User: The target is a DUF192 domain-containing protein from Methanohalophilus: MLLKVNGKMIARDVEMADNLLKRTRGLMFRMNILQDYAMFFSINKPCRFSIHMLFVPFFLDVFFLDSNYRITQIESLRPWLGFTRAKYATRYMVEMPAGSVEKFGLEVGQKMSLENTHS

The starting design is a 63-residue minibinder: MDIRDRLRALIRILRDYEDNGIIQFRFSDDYFDELEDVVDNTDDDEEIEEFYDILAAILEAVQ

Predicted complex (target, then binder):
């Protein structure tokens, strides 16, 4: 799976959190993630989804997406103590390495696309 | 007490903590309802054990 914005690849290693266990675990208990990594959460029923950083020992850039894959909110969360909640009903959420916002110029209103590596 | 019953007991504690404003860590409004559905319908004990381990760790961290 590849993650893109405006035709630009922003992650090459996309892990899908598409069931309850994967969403519950998130990135807990990992020591780090690589620069080309993203975790893509699928939320079956849109809601004001909350994120904690307990047992996540590194910074994350977090993106809340609507049902059209548009970025509605961007947060940078600090290790262990970071917490946020979506301002709007959220269908998808993406966690990326710290600095991804600046590296790729990511902004609210941009549309993400998720592409299979098996075309 | 088997791991499913232990997880159900843990879910009751976490619901109570959130209802009383002690913690705010729920991913979605329906999270615990979804989790109870999984507990009731899965035959994968390893999945149940992982849920227990994750939620027990969260409870320990917030006490």
């Amino acid at each position: 799976m590849l993650l893109k914005v405006n035709g630009k690849m922003i992650a090459r290693d996309v892990e899908m959190a598409d069931n309850l266990l994967k969403r519950t675990r998130g990135l807990m208990f990992r020591m780090n993630i690589l620069q080309d990594y993203a975790m893509f959460f699928s939320i079956n029923k849109p809601c004001r989804f909350s994120i904690h950083m307990l047992f996540v020992p590194f910074f994350l850039d977090v993106f809340f997406l609507d049902s059209n894959y548009r970025i509605t909110q961007i947060e940078s969360l600090r290790p262990w103590l970071g917490f946020t909640r979506a301002k709007y009903a959220t269908r998808y959420m993406v966690e990326m390495p710290a600095g991804s916002v600046e590296k790729f110029g990511l902004e609210v209103g941009q549309k993400m696309s998720l592409e299979n590596t098996h075309s | 007490m088997d791991i499913r019953d232990r997880l159900r007991a843990l879910i009751r504690i976490l619901r109570d903590y959130e209802d009383n404003g002690i913690i705010q860590f729920r991913f979605s409004d329906d999270y615990f309802d979804e989790l109870e559905d999984v507990v009731d319908n899965t035959d994968d004990d390893e999945e149940i054990e992982e849920f227990y381990d994750i939620l027990a760790a969260i409870l320990e961290a917030v006490q």

Where do they meet?

Expert: Binder helices 2 and 3 lie against a largely hydrophobic target surface that includes L20, L21, T24, M28, F29, L54 and F55. The binder loop before helix 2 runs beside target F49, S50 and H52. Every structure and outcome here reflects a computed prediction of the interface rather than a laboratory measurement.

User: What do D30Q, F51M, I54Y and A57L do together?

Expert: Predicted affinity is far lower. Originally, binder D30 forms a salt bridge with target K45, while F51, I54 and A57 cover the target's hydrophobic surface. This candidate cannot be placed reliably, and no single mutation can be blamed.

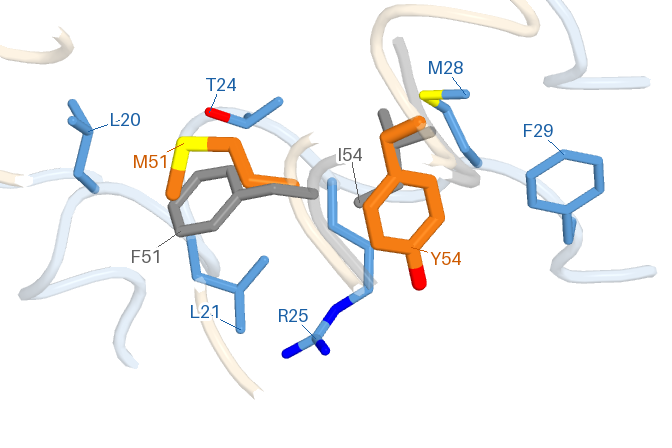
I54Y and F51M near target L20, L21, T24, R25 and M28, with old side chains gray, new ones orange and target residues blue. Dashes in these pictures mark polar contacts in a single prediction; the text goes by what most predictions agree on, which may be fewer bonds.

User: What about E47M?

Expert: Predicted affinity is about the same. Either side chain only grazes target L21 from helix 3. Binder F27 loses contact with target F49, and the starting design stays.

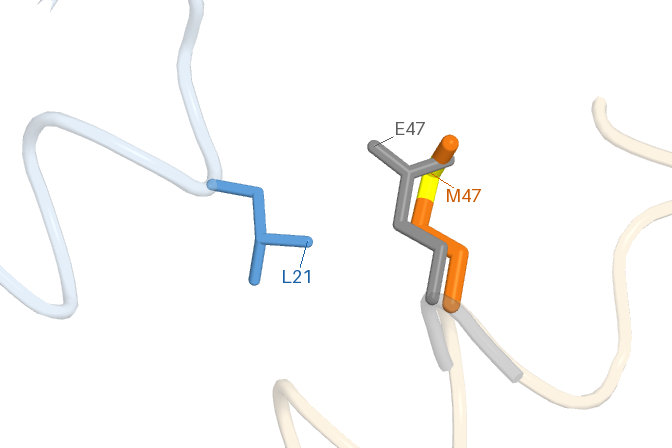
E47M beside target L21.

User: And A57V?

Expert: This lowers predicted affinity. Valine touches target F29 and F55 as alanine does, but binder I58 loses target L54, and binder F27 loses its backbone hydrogen bond to target S50. The branched side chain may shift how helix 3 sits.

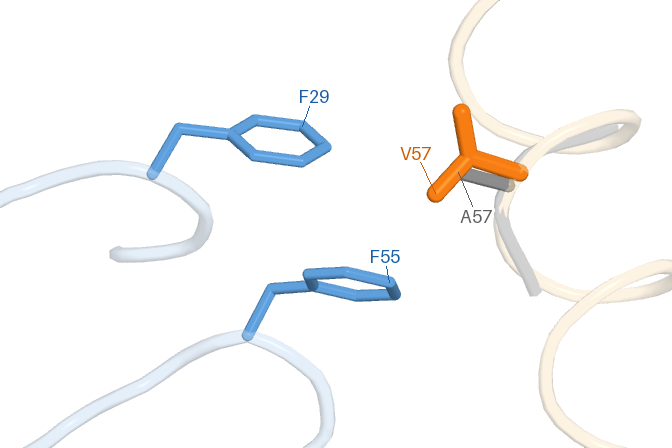
A57V beside target F29 and F55.

User: How does Y31M fare?

Expert: It gives far lower predicted affinity. The helix 2 tyrosine rests against target L20 and T24 and hydrogen-bonds to T24. With methionine, no dependable binding arrangement emerges, suggesting that the ring, its hydroxyl or both help anchor the binder.

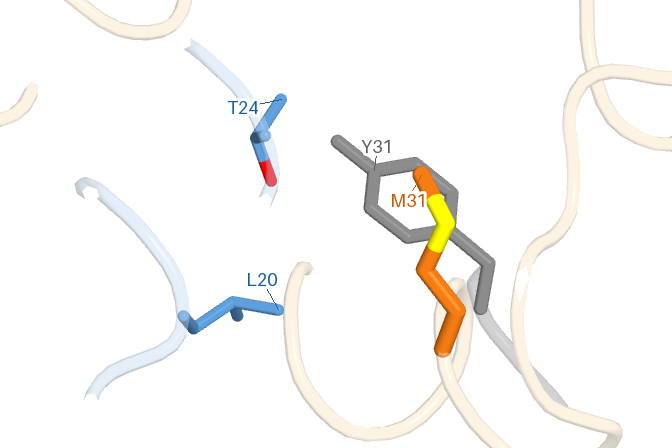
Y31M beside target L20 and T24.

User: What happens with R26Y, F27I, A57Q and A61Y?

Expert: Predicted affinity is much lower. In the loop, Y26 makes a backbone hydrogen bond with target S50, but I27 lacks phenylalanine's bond to S50 and its contact with target H52. On helix 3, Q57 puts a polar group against target F29 and F55, and Y61 touches target L54 instead of F55. Any of these could contribute.

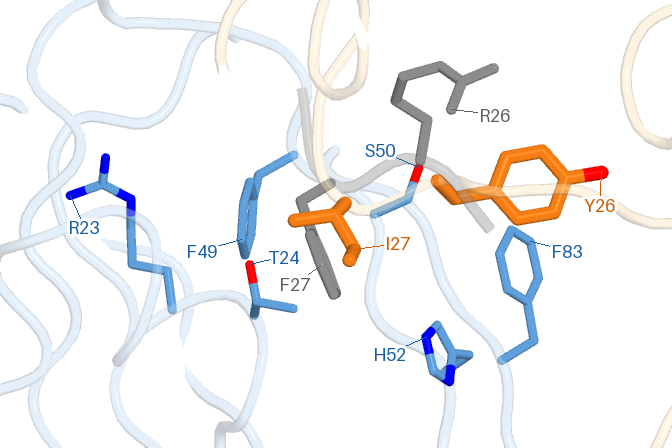
F27I and R26Y near target T24, F49, S50 and H52.

User: And R26L alone?

Expert: Predicted affinity is higher, making this the best design so far. Arginine's backbone hydrogen bond to target S50 gives way to leucine packing against target H52. Binder S28 gains contact with target F49, while binder Q24 loses target F83. A nonpolar side chain may fit the histidine ring better and let the loop resettle.

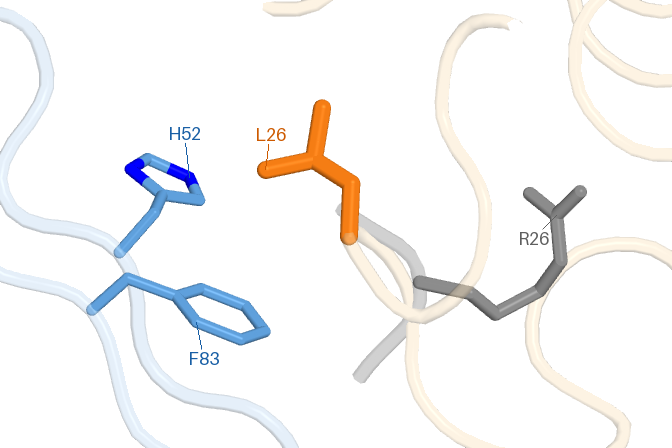
R26L near target H52 and F83, with the old binder overlaid on the new pose.

User: Building on R26L, what about D30E, E50R, F51S and A57G?

Expert: Predicted affinity falls far lower, and the binder's placement becomes uncertain. E50R puts a positive charge where glutamate pairs with target R25, and F51S removes a ring covering target L20, L21 and T24. Glycine may loosen helix 3, while D30E lengthens the partner of target K45. Their effects cannot be separated.

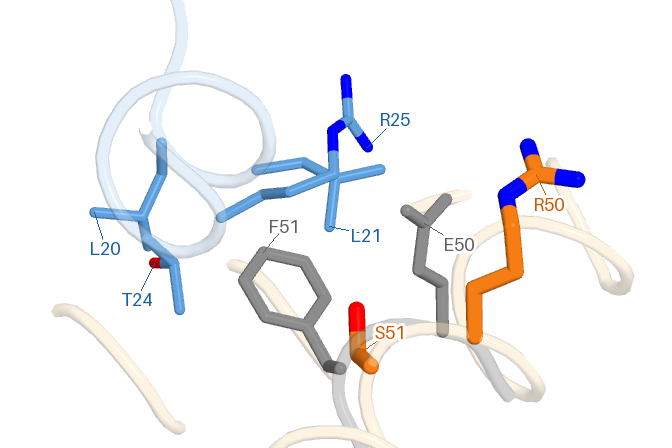
F51S and E50R near target L20, L21, T24 and R25, with the candidate overlaid on the earlier pose.

User: What comes of F27Q, Y31F, T42S and E50A?

Expert: The combination has lower predicted affinity. Binder F27 only brushes target S50 in the best design so far, whereas Q27 hydrogen-bonds to the backbones of target R23 and S50. However, F31 loses the hydrogen bond to target T24, and A50 loses the salt bridge to target R25. These losses may outweigh the gain. Binder position 42 has no lasting contact either way.

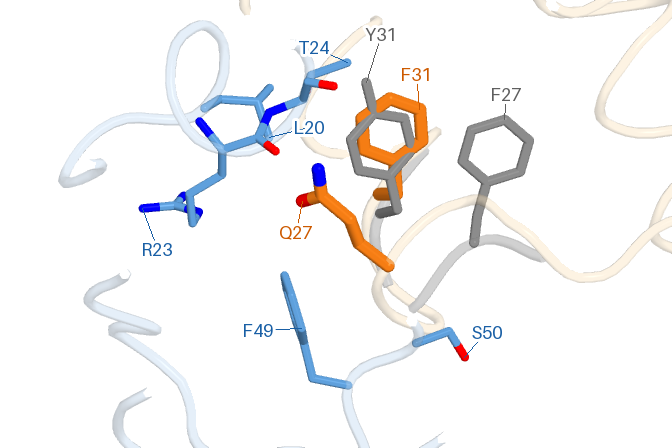
F27Q and Y31F near target L20, R23, T24, F49 and S50.

User: How about F27H, D29A, D30S and E34Q?

Expert: Predicted affinity is far lower. H27 hydrogen-bonds to the backbones of target R23 and S50, and Q34 keeps the contact with target L20. But the loop gives up both salt bridges, from D29 to target R85 and from D30 to target K45. Losing both acids beside these basic residues is a plausible cause.

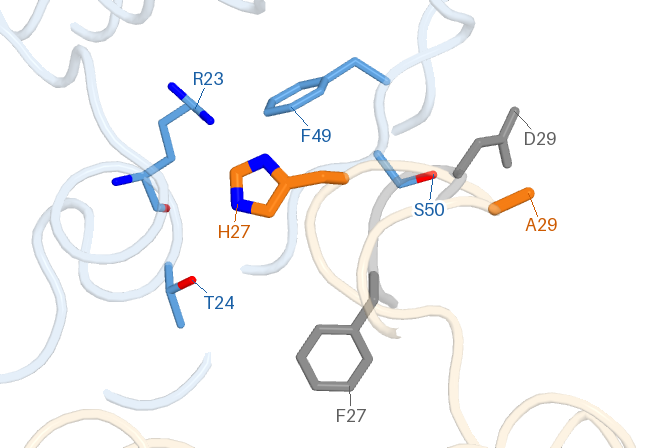
F27H and D29A with target R23, T24, F49 and S50, the old binder overlaid on the new pose.

User: What does Q24K do?

Expert: It leaves predicted affinity essentially unchanged. Neither residue makes steady contact with the target from this loop position, and R26L remains the only mutation kept.

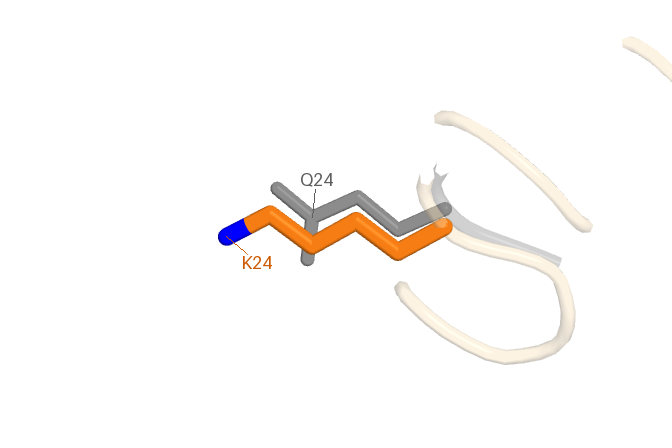
Q24K, with no target residue near enough to show.

User: And L10V, F25P, F27Q and E34Q?

Expert: Predicted affinity is higher, and all four join R26L in the best design so far. Replacing the loosely engaged F27, glutamine lies against target R23 and F49 and hydrogen-bonds to the backbones of target R23 and S50. Its amide seems suited to exposed backbone.

P25 gives up phenylalanine's backbone bond to target S50 and most of its contact with target R85, though it may stiffen the loop. Q34 still meets target L20, and position 10 in helix 1 stays off the interface. Binder Q24 regains target F83, while D30 loses its salt bridge. No mutation earns sole credit, especially as F27Q also appears in a candidate that fares worse.

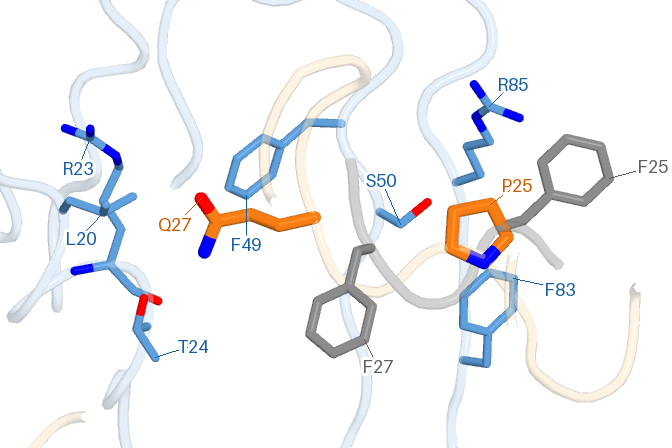
F27Q and F25P near target R23, F49, S50, F83 and R85.

User: From that design, what does Q24N change?

Expert: Predicted affinity stays level. The shorter amide still reaches target F83, and binder P25 now rests there too, without evident benefit. Q24 stays.

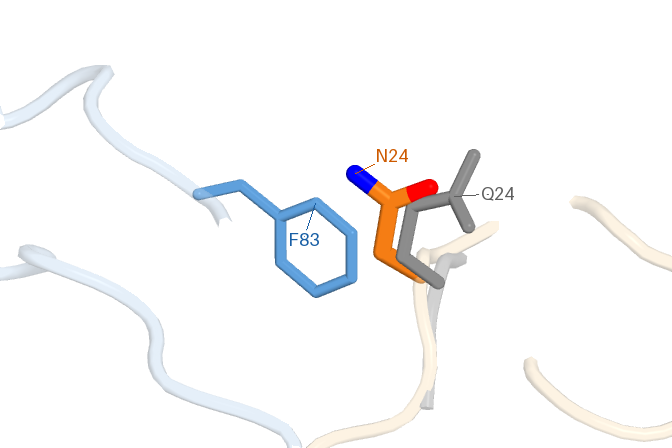
Q24N beside target F83.

User: What about L26M, Q27K, Y31S and F51I?

Expert: This candidate has far lower predicted affinity and no reliable placement. Binder L26 only skims target S50 and H52 beforehand, but the other mutations remove the Q27 amide and both rings covering target L20 and T24. The result agrees with Y31M, although it doesn't isolate the tyrosine.

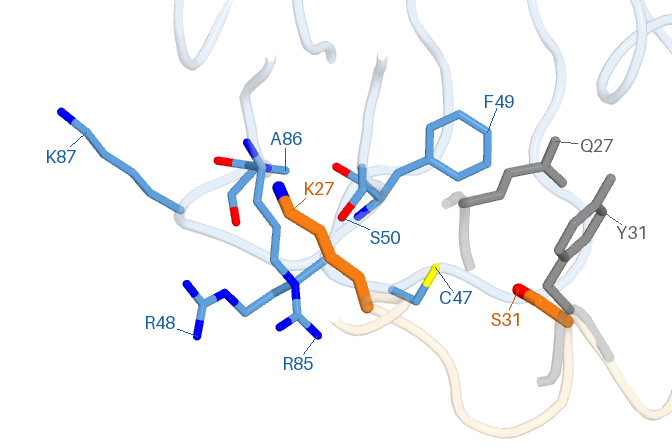
Q27K and Y31S with target C47, R48, F49, S50 and R85, the candidate overlaid on the earlier pose.

User: And Q24P, D29P, L35V and E50A?

Expert: Predicted affinity hardly moves, so none is kept. P24 retains target F83, P29 trades the salt bridge with target R85 for contact with target C47, and V35 scarcely reaches target L20. A50 keeps target L21 but cannot pair with target R25. Both salt bridges appear dispensable here, unless other changes compensate.

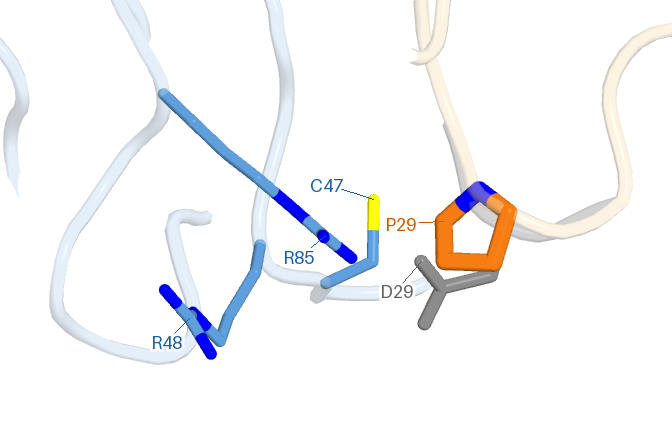
D29P near target C47, R48 and R85.

User: How does I58H do?

Expert: Predicted affinity is much lower. The helix 3 isoleucine sits against target M28 and L54. Histidine keeps L54 and hydrogen-bonds to target H52, but loses M28, and contacts with target R23, F49 and F29 are lost from binder Q27, S28 and A57, respectively. A polar ring probably fits this hydrophobic spot poorly, despite the new bond.

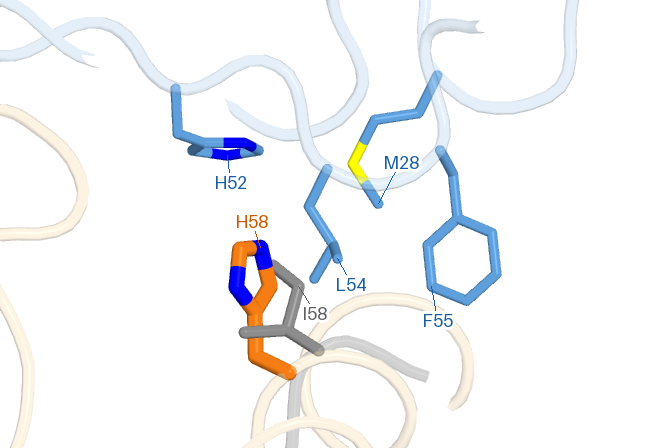
I58H among target M28, H52, L54 and F55.

User: What about E50P?

Expert: Predicted affinity is similar. Proline still touches target L21, but the salt bridge to target R25 goes, as does binder F51's contact with target T24. Proline often disrupts helices, and the contacts don't explain why it is tolerated.

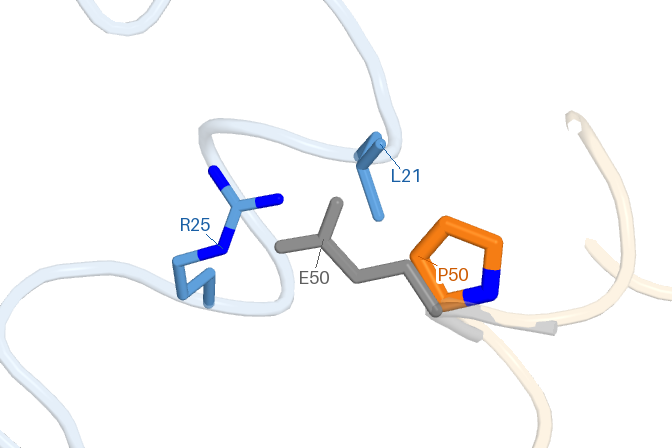
E50P beside target L21 and R25.

User: And E50D?

Expert: There is no real change in predicted affinity. The shorter acid preserves both the contact with target L21 and the salt bridge to target R25. E50 stays.

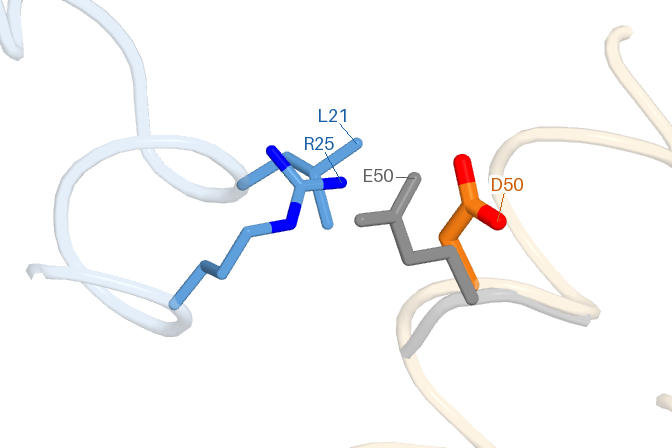
E50D beside target L21 and R25.

User: What does Q24P do alone?

Expert: Predicted affinity holds steady, and the mutation is not kept. Proline meets target F83 as glutamine does, suggesting that this contact needs no amide.

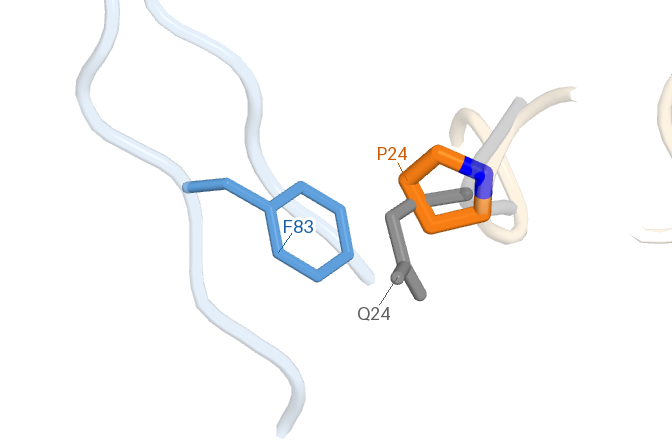
Q24P beside target F83.

User: Which design is best overall?

Expert: The one carrying L10V, F25P, R26L, F27Q and E34Q, with a confidently modelled interface and far higher predicted affinity than the start: MDIRDRLRAVIRILRDYEDNGIIQPLQSDDYFDQLEDVVDNTDDDEEIEEFYDILAAILEAVQ

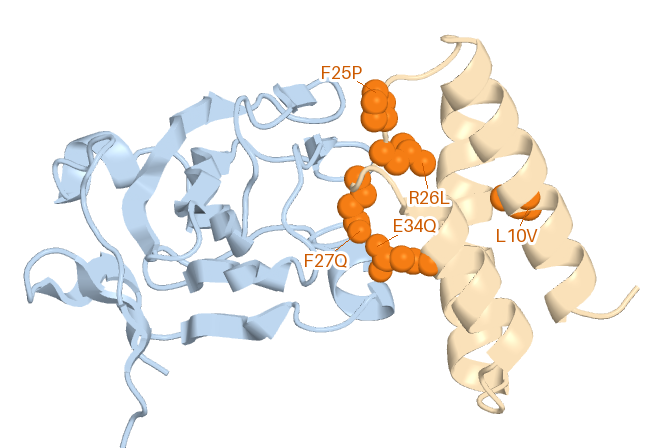
The final complex, with the target pale blue, the binder pale orange and side chains that differ from the start as orange spheres.

User: What does this target want from a binder?

Expert: The predictions favor a hydrophobic helical face beside a loop that hydrogen-bonds to the target's backbone. On the helices, single mutations support tyrosine at binder position 31 against target L20 and T24, small alanine at 57 against target F29 and F55, and nonpolar isoleucine at 58 against target M28 and L54. Binder F51, I54 and A61 complete that face, although they change only in combinations.

In the loop, the predictions favor leucine at 26 near target H52 and, alongside its accompanying mutations, glutamine at 27 against target R23 and S50. Binder positions 24, 47 and 50 tolerate the single mutations tried. The changes to avoid are removing the aromatic rings at 31 and 51, enlarging 57, and trading hydrophobic packing at 58 for a hydrogen bond.